Scientist: The binder covers a patch of strands, loops and a short helix on a NUMOD4 domain-containing protein from a marine sediment metagenome. The binder itself is a helical miniprotein of 65 residues.

Target: MTTKQQRLSWLNDEELNEPEFDIFTPSNSGRPIEFKVLNWERISKTFKLKNKDGEYTGKERISTFIETDKGFLRIDSIRLRKELALFPLFKGKLILQRWVDDSNTMNTYYKIQKSSSTIEISTKRK

Starting binder: MTEEQREYLDAILDHVFLALDEQGGYEAAIEKYAAQLGMTPDEFEALLDAYIEYEEALEALEAQQ

Modelled complex:
Amino acid sequence: MTTKQQRLSWLNDEELNEPEFDIFTPSNSGRPIEFKVLNWERISKTFKLKNKDGEYTGKERISTFIETDKGFLRIDSIRLRKELALFPLFKGKLILQRWVDDSNTMNTYYKIQKSSSTIEISTKRK
Amino acid sequence: MTEEQREYLDAILDHVFLALDEQGGYEAAIEKYAAQLGMTPDEFEALLDAYIEYEEALEALEAQQ
């Protein structure tokens, strides 16, 4: 029994009986969030689009994610992908920050860095 | 496509895709950014699709390194 499920609004009125898909949503404020990537394999999910009245528009959008211990992180943003690429297949703790300038959304950026904790991945040599 | 155009479109892409988390959020975001660019929503969606294809092709090329 999961207690962390969060229902997404676009799934509430659909006929889909799929399991909850927990999305890891970054902040707008730069607040650091620790996470680990559980699976670097990218997962694509198709979203059937509804307008504000809940009616299907007939359009679909494919979105891409990676699984983390905080949920599925959306990686459609190229600037986020570039940050993640600095840590190929890294298994340790990372910190994600996202900033949004309320006065100009073009000033939106991500930063990923290793947590202060160090995880040894390949220590069996030497 | 110029580097300035790419950065501009990527910022919009980030916000548009996060808007998928809400009912009607994607539609509202498309209308907002299309208006900012002086385009119809359909023209803007086509531009976004072209940008995504362009960037994914570049990413695939770079991943071969």

What is that surface like?

Colleague: It is rich in basic side chains, including the target's K59, R61, R74, R79 and R98, with hydrophobic ones such as L49, I78 and M106 among them. The binder meets it mainly through helix 1. All the structures and binding effects we discuss are computed, not measured.

Scientist: With the starting design as the reference, take D21L. The binder's D21, in helix 1, forms a salt bridge with target R74.

Colleague: The variant ranks far worse. It has no reliable predicted placement, so its contacts are unknown. A wholly nonpolar side chain may be unwelcome beside that arginine.

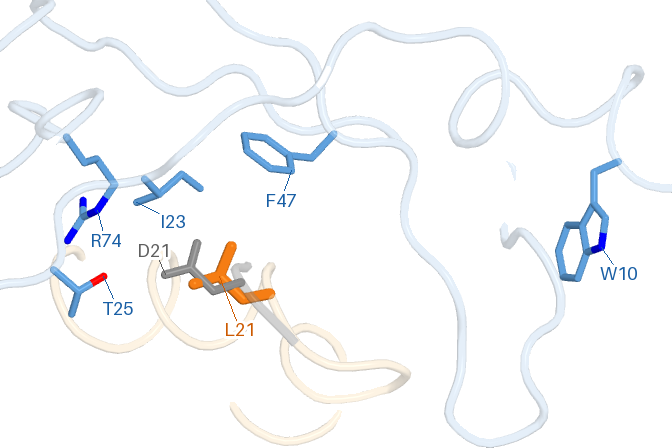
D21L near target I23, F47 and R74, with the old side chain gray, the new one orange and target residues blue. Only one of the repeated predictions is pictured each time, with dashes for its possible hydrogen bonds; only those that persist from model to model count as bonds in the text.

Scientist: What about Y8W? The helix 1 tyrosine rests against target M106.

Colleague: Predicted affinity is about the same. Tryptophan keeps that contact, so either aromatic ring seems to suit the methionine.

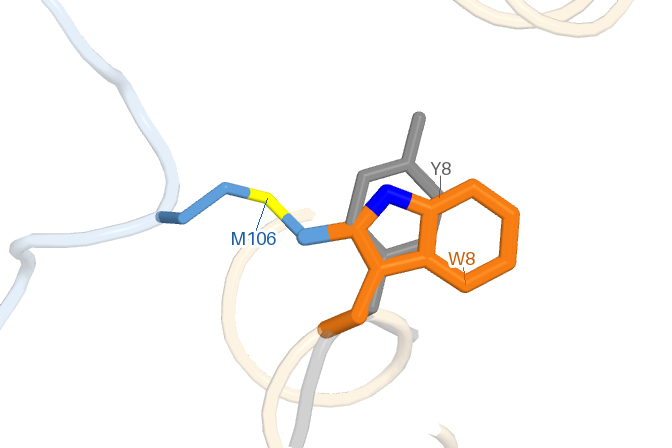
Y8W beside target M106.

Scientist: D10E lengthens an acid in helix 1. The aspartate lies against target I78 and R79, hydrogen-bonds to their backbone and pairs with R79's charge.

Colleague: The predicted effect is neutral. Glutamate loses the backbone bonds, and binder E7 lets go of R79, but position 10 keeps its salt bridge and binder L13 gains contact with I78. The retained charge pair may be enough.

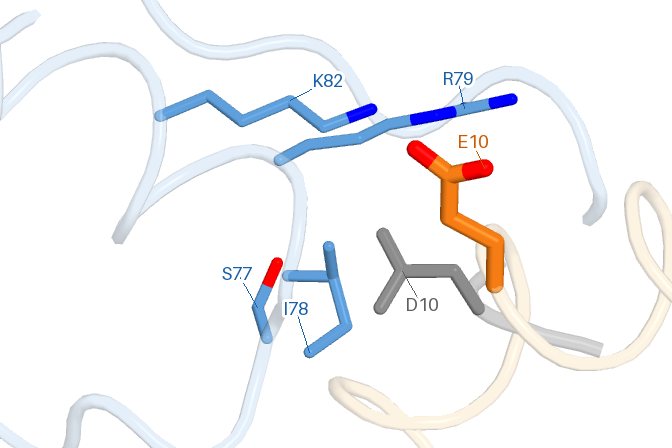
D10E with target S77, I78, R79 and K82.

Scientist: In helix 3, E45 makes a salt bridge to target K59. How does E45W fare?

Colleague: Predicted affinity falls sharply. The tryptophan lies against target L49 and R61, but the bridge is gone, and binder L20 and Y26 lose interactions with R61. The new packing apparently cannot replace the charge pair.

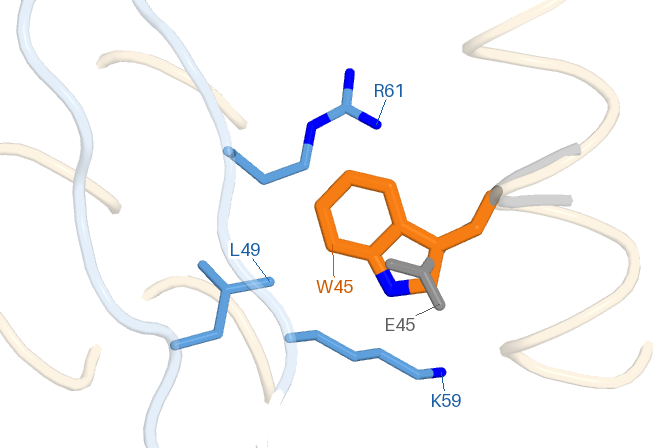
E45W among target L49, K59 and R61.

Scientist: And L20F, where the helix 1 leucine leans on target R61?

Colleague: It is expected to hurt a great deal. The model cannot settle on a bound arrangement, so I can only suggest that the ring is too bulky there.

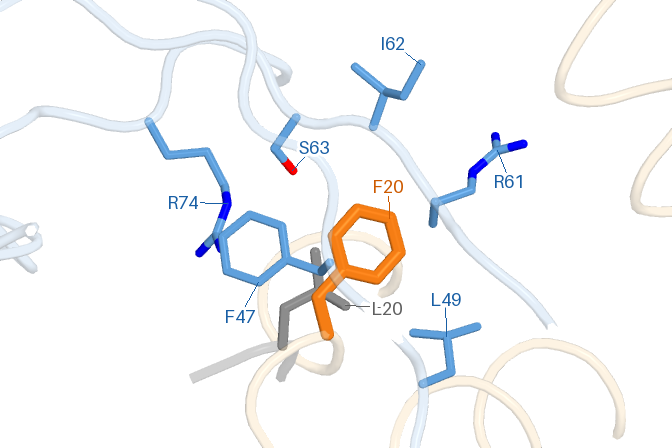
L20F with target F47, L49, R61 and R74.

Scientist: D21H is another replacement for the aspartate that pairs with target R74.

Colleague: This one ranks level with the reference. Histidine gives up the salt bridge and contacts target I23 and F47. The charge therefore looks dispensable, perhaps provided the side chain can still hydrogen-bond, which leucine cannot.

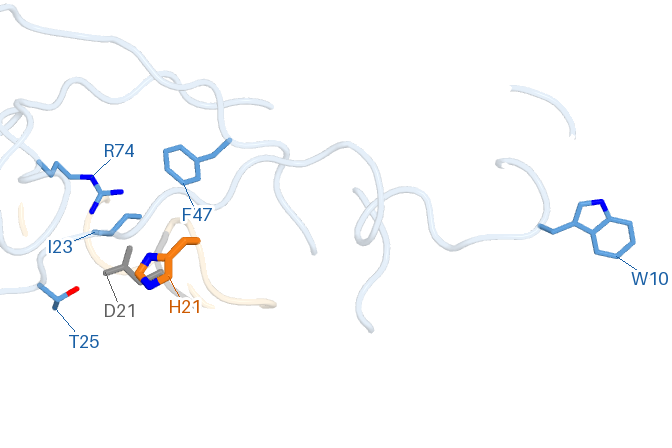
D21H near target I23, T25, F47 and R74.

Scientist: What does A11Y do? The alanine, in helix 1, sits against target M106.

Colleague: The predicted effect is strongly negative, and no dependable complex emerges. The helix probably approaches the target's loop too closely to leave room for tyrosine.

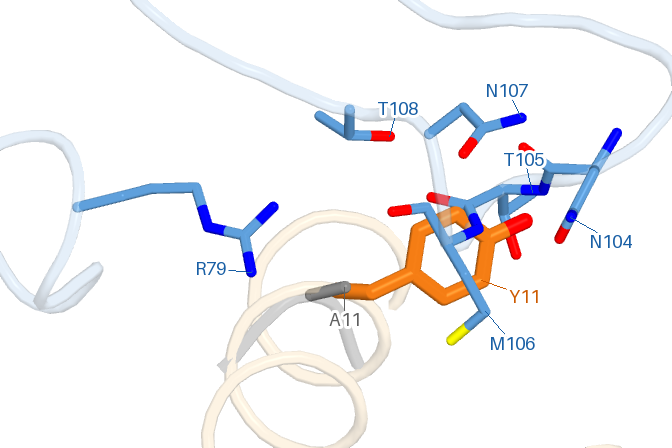
A11Y, laid onto the earlier design's pose, with target T105, M106 and T108.

Scientist: L18 in helix 1 only grazes target R74, R98 and Y110. What happens with L18F?

Colleague: The ranking hardly moves. The ring reaches target P26 and R98, while binder E7 loses its salt bridge to R79. There seems to be room for a larger hydrophobic group, without a net benefit.

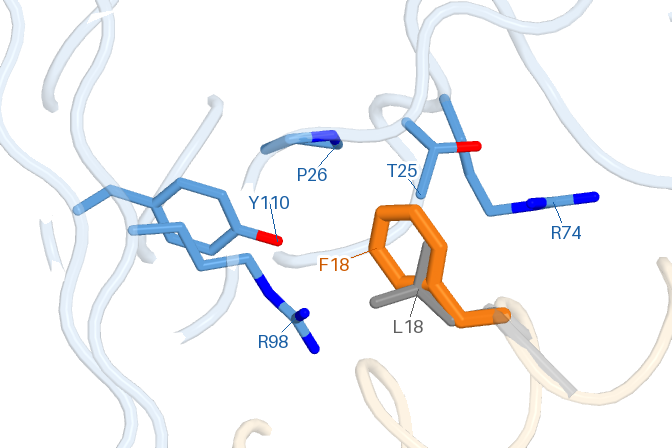
L18F among target P26, R74, R98 and Y110.

Scientist: L20I swaps the leucine on target R61 for its isomer.

Colleague: Predicted affinity rises, and this variant becomes the reference. Isoleucine keeps R61 and adds target F47 and L49. Binder L13 also gains contact with target D76, and L18 with R98, although the E7 salt bridge is lost. Branching nearer the backbone seems to fit this hydrophobic patch without phenylalanine's bulk.

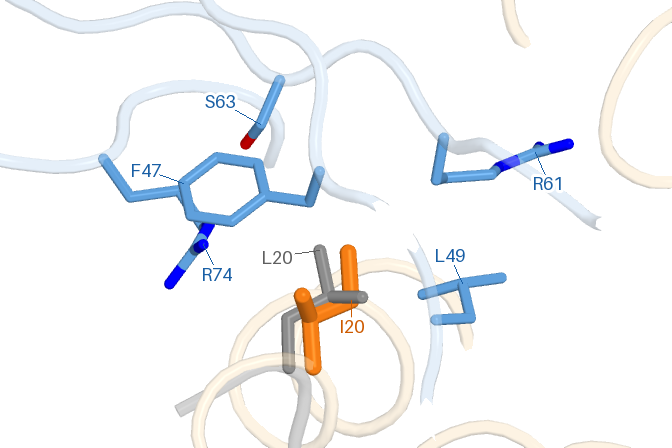
L20I with target F47, L49 and R61.

Scientist: On that background, consider H15E. The helix 1 histidine nestles against target V100, T105 and T108, hydrogen-bonding to T108.

Colleague: It ranks worse. Glutamate merely brushes T105. These target residues are uncharged, so an acid likely offers little in exchange for the ring's packing and hydrogen bond.

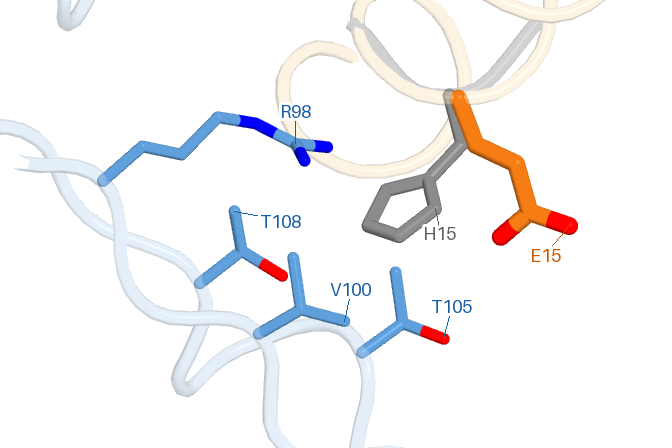
H15E near target V100, T105 and T108.

Scientist: How about L13I? That helix 1 leucine now touches target D76.

Colleague: Predicted affinity drops steeply. Isoleucine only skims target D76, S77 and I78, and binder D10, H15 and L18 each lose an interaction. Its shape may disturb the seating of the helix.

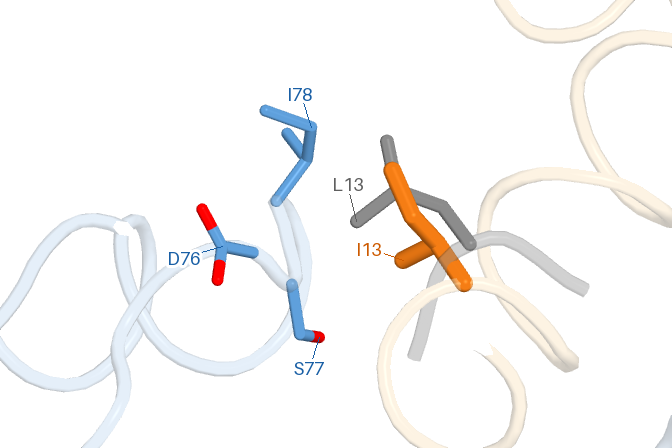
L13I beside target D76, S77 and I78.

Scientist: E45V puts a small hydrophobic residue in place of the glutamate paired with target K59.

Colleague: The variant ranks far below the reference. Valine makes only faint contact with target R61, and binder D14 loses its salt bridge to R98, as it does with E45W. Both mutations remove the acid, which suggests that the pairing with K59 matters.

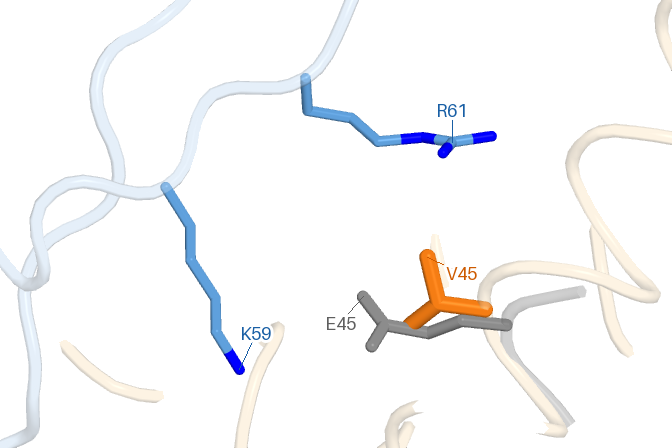
E45V with target K59 and R61.

Scientist: A11G removes the methyl group that meets target M106. What follows?

Colleague: It is expected to hurt. Glycine scarcely reaches M106, and binder L13, H15 and L18 lose some packing. Glycine also tends to destabilize helices. Taken with the tyrosine variant, this points to a small side chain as the best fit.

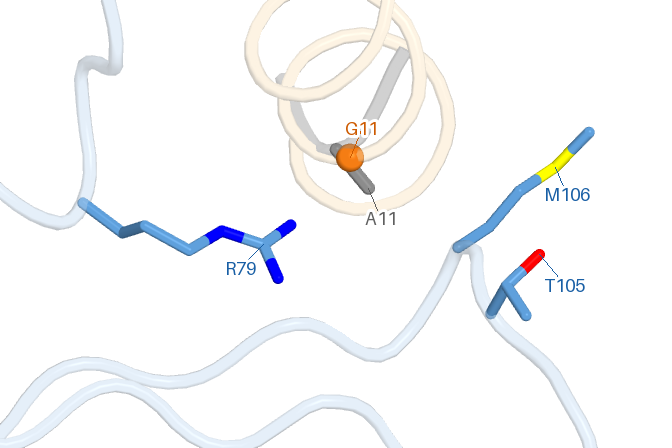
A11G near target R79, T105 and M106.

Scientist: Y8L trades the ring on target M106 for an aliphatic side chain.

Colleague: The predicted effect is negative. Leucine still touches M106, but binder H15 loses packing against target T108, and L18 against R98. Since tryptophan is tolerated, a broad aromatic face may support the helix better.

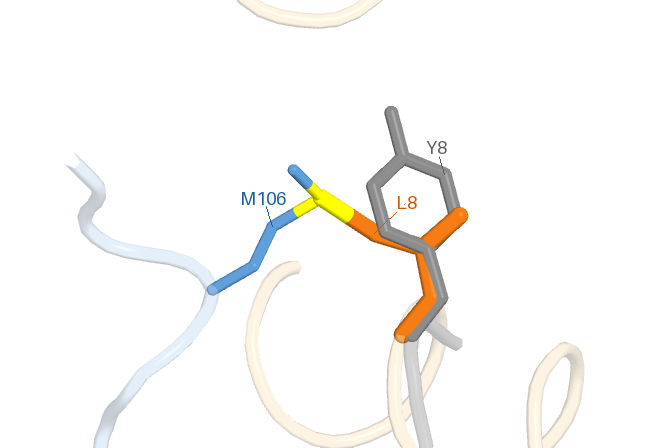
Y8L next to target M106.

Scientist: And L13V, shortening the leucine that contacts target D76?

Colleague: It ranks better and is carried forward with L20I as the reference. Valine keeps the D76 contact, and nothing else changes, so the contacts do not explain the gain. Isoleucine is branched in the same way, so valine's smaller size may be what counts.

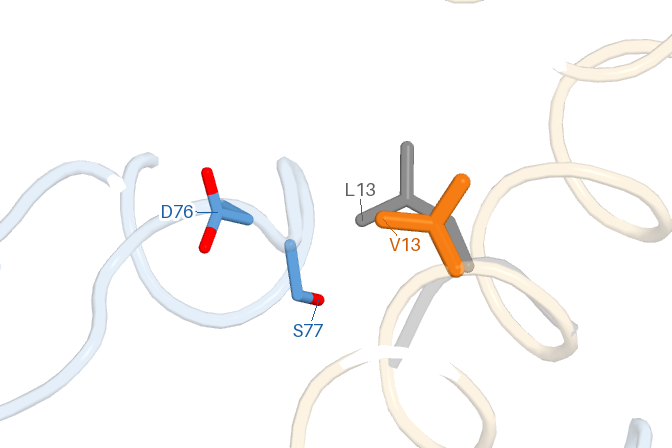
L13V beside target D76 and S77.

Scientist: L58 in helix 3 has no lasting contact with the target. What does L58K do?

Colleague: Predicted affinity falls. Lysine makes no lasting contact either, so the interface offers no direct explanation. It might weaken the binder's own packing, or add unwelcome positive charge near a basic target.

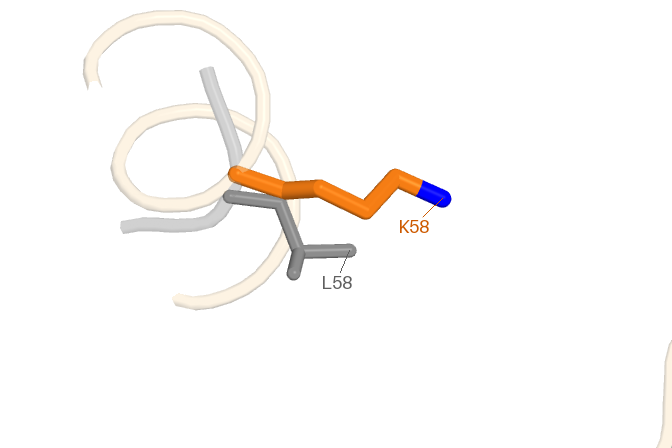
L58K, with no target residue close enough to be drawn.

Scientist: Now D10S. In this reference, the aspartate hydrogen-bonds to target S77 and the backbone of I78 and R79, and forms a salt bridge with R79.

Colleague: The predicted effect is large and negative. Serine stays against S77 and I78 and keeps the bond to I78's backbone, but loses R79. Binder R6 also comes close to the like-charged target R81. Given that glutamate is tolerated, the negative charge looks like the important feature.

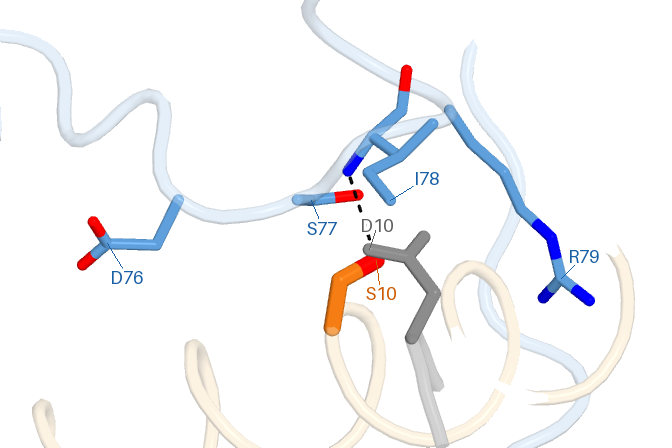
D10S with target S77, I78 and R79.

Scientist: E27, in helix 2, lightly touches target N51 and K52. How does E27F compare?

Colleague: It ranks much worse. The ring makes new contacts with target L49, K50, N51, T57 and K59, yet binder E7 and F17 lose backbone hydrogen bonds to R79 and R74. It may pull helix 1 out of position, and it also removes an acid from beside a lysine-rich loop.

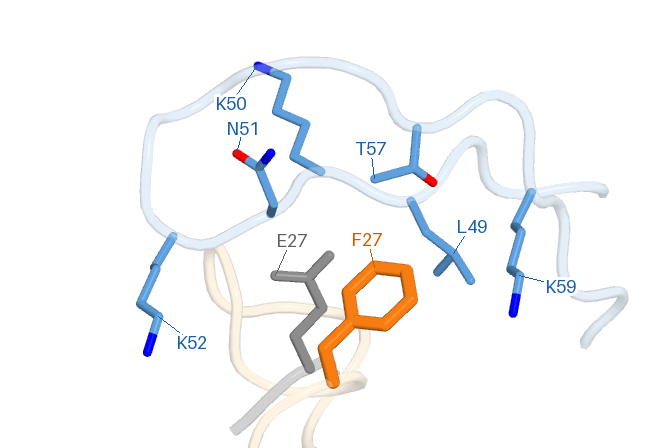
E27F with target L49, K50, N51, K52, T57 and K59.

Scientist: What about L18G? Here the leucine has only glancing contact with target P26, R74, R98 and Y110.

Colleague: It is expected to hurt badly. Glycine retains just a trace of contact with R74, and binder D10 and D14 stop packing against target S77. Because phenylalanine is tolerated, the position probably needs a substantial side chain to fill space or keep the helix stable.

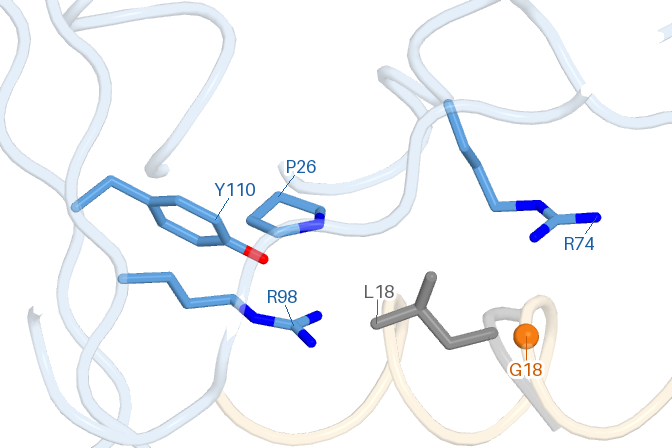
L18G near target P26, R74, R98 and Y110.

Scientist: Which design is best overall?

Colleague: The one carrying L13V and L20I. It ranks far better than the start, and its interface is predicted with confidence.

Final binder: MTEEQREYLDAIVDHVFLAIDEQGGYEAAIEKYAAQLGMTPDEFEALLDAYIEYEEALEALEAQQ

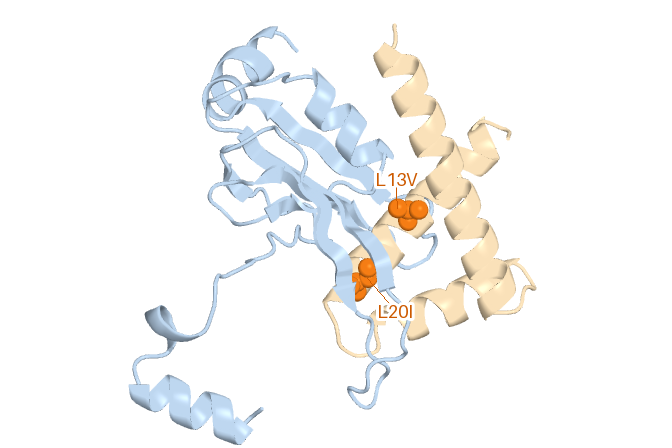
The final complex, with the target pale blue, the binder pale orange and the side chains that differ from the start as orange spheres.

Scientist: So what does this target want from a binder?

Colleague: The predictions favor acids at binder position 10, facing target R79, and position 45, facing K59. Position 21 accepts aspartate or histidine near R74. The binder's D14, D49 and E59 also pair with target arginines, and F17 and Y26 lie against R61, though none of these is tested by mutation.

Along helix 1, the predictions favor a close fit: an aromatic at 8 and alanine at 11 against target M106, valine at 13 against D76, histidine at 15 by T108, leucine or phenylalanine at 18, and isoleucine at 20 against F47, L49 and R61.

They disfavor large rings at binder positions 11, 20, 27 and 45, glycine at 11 or 18, isoleucine at 13, glutamate at 15, leucine at 21 and lysine at 58. Extra hydrophobic contact is not expected to pay when it costs the key charge pairs or unseats helix 1.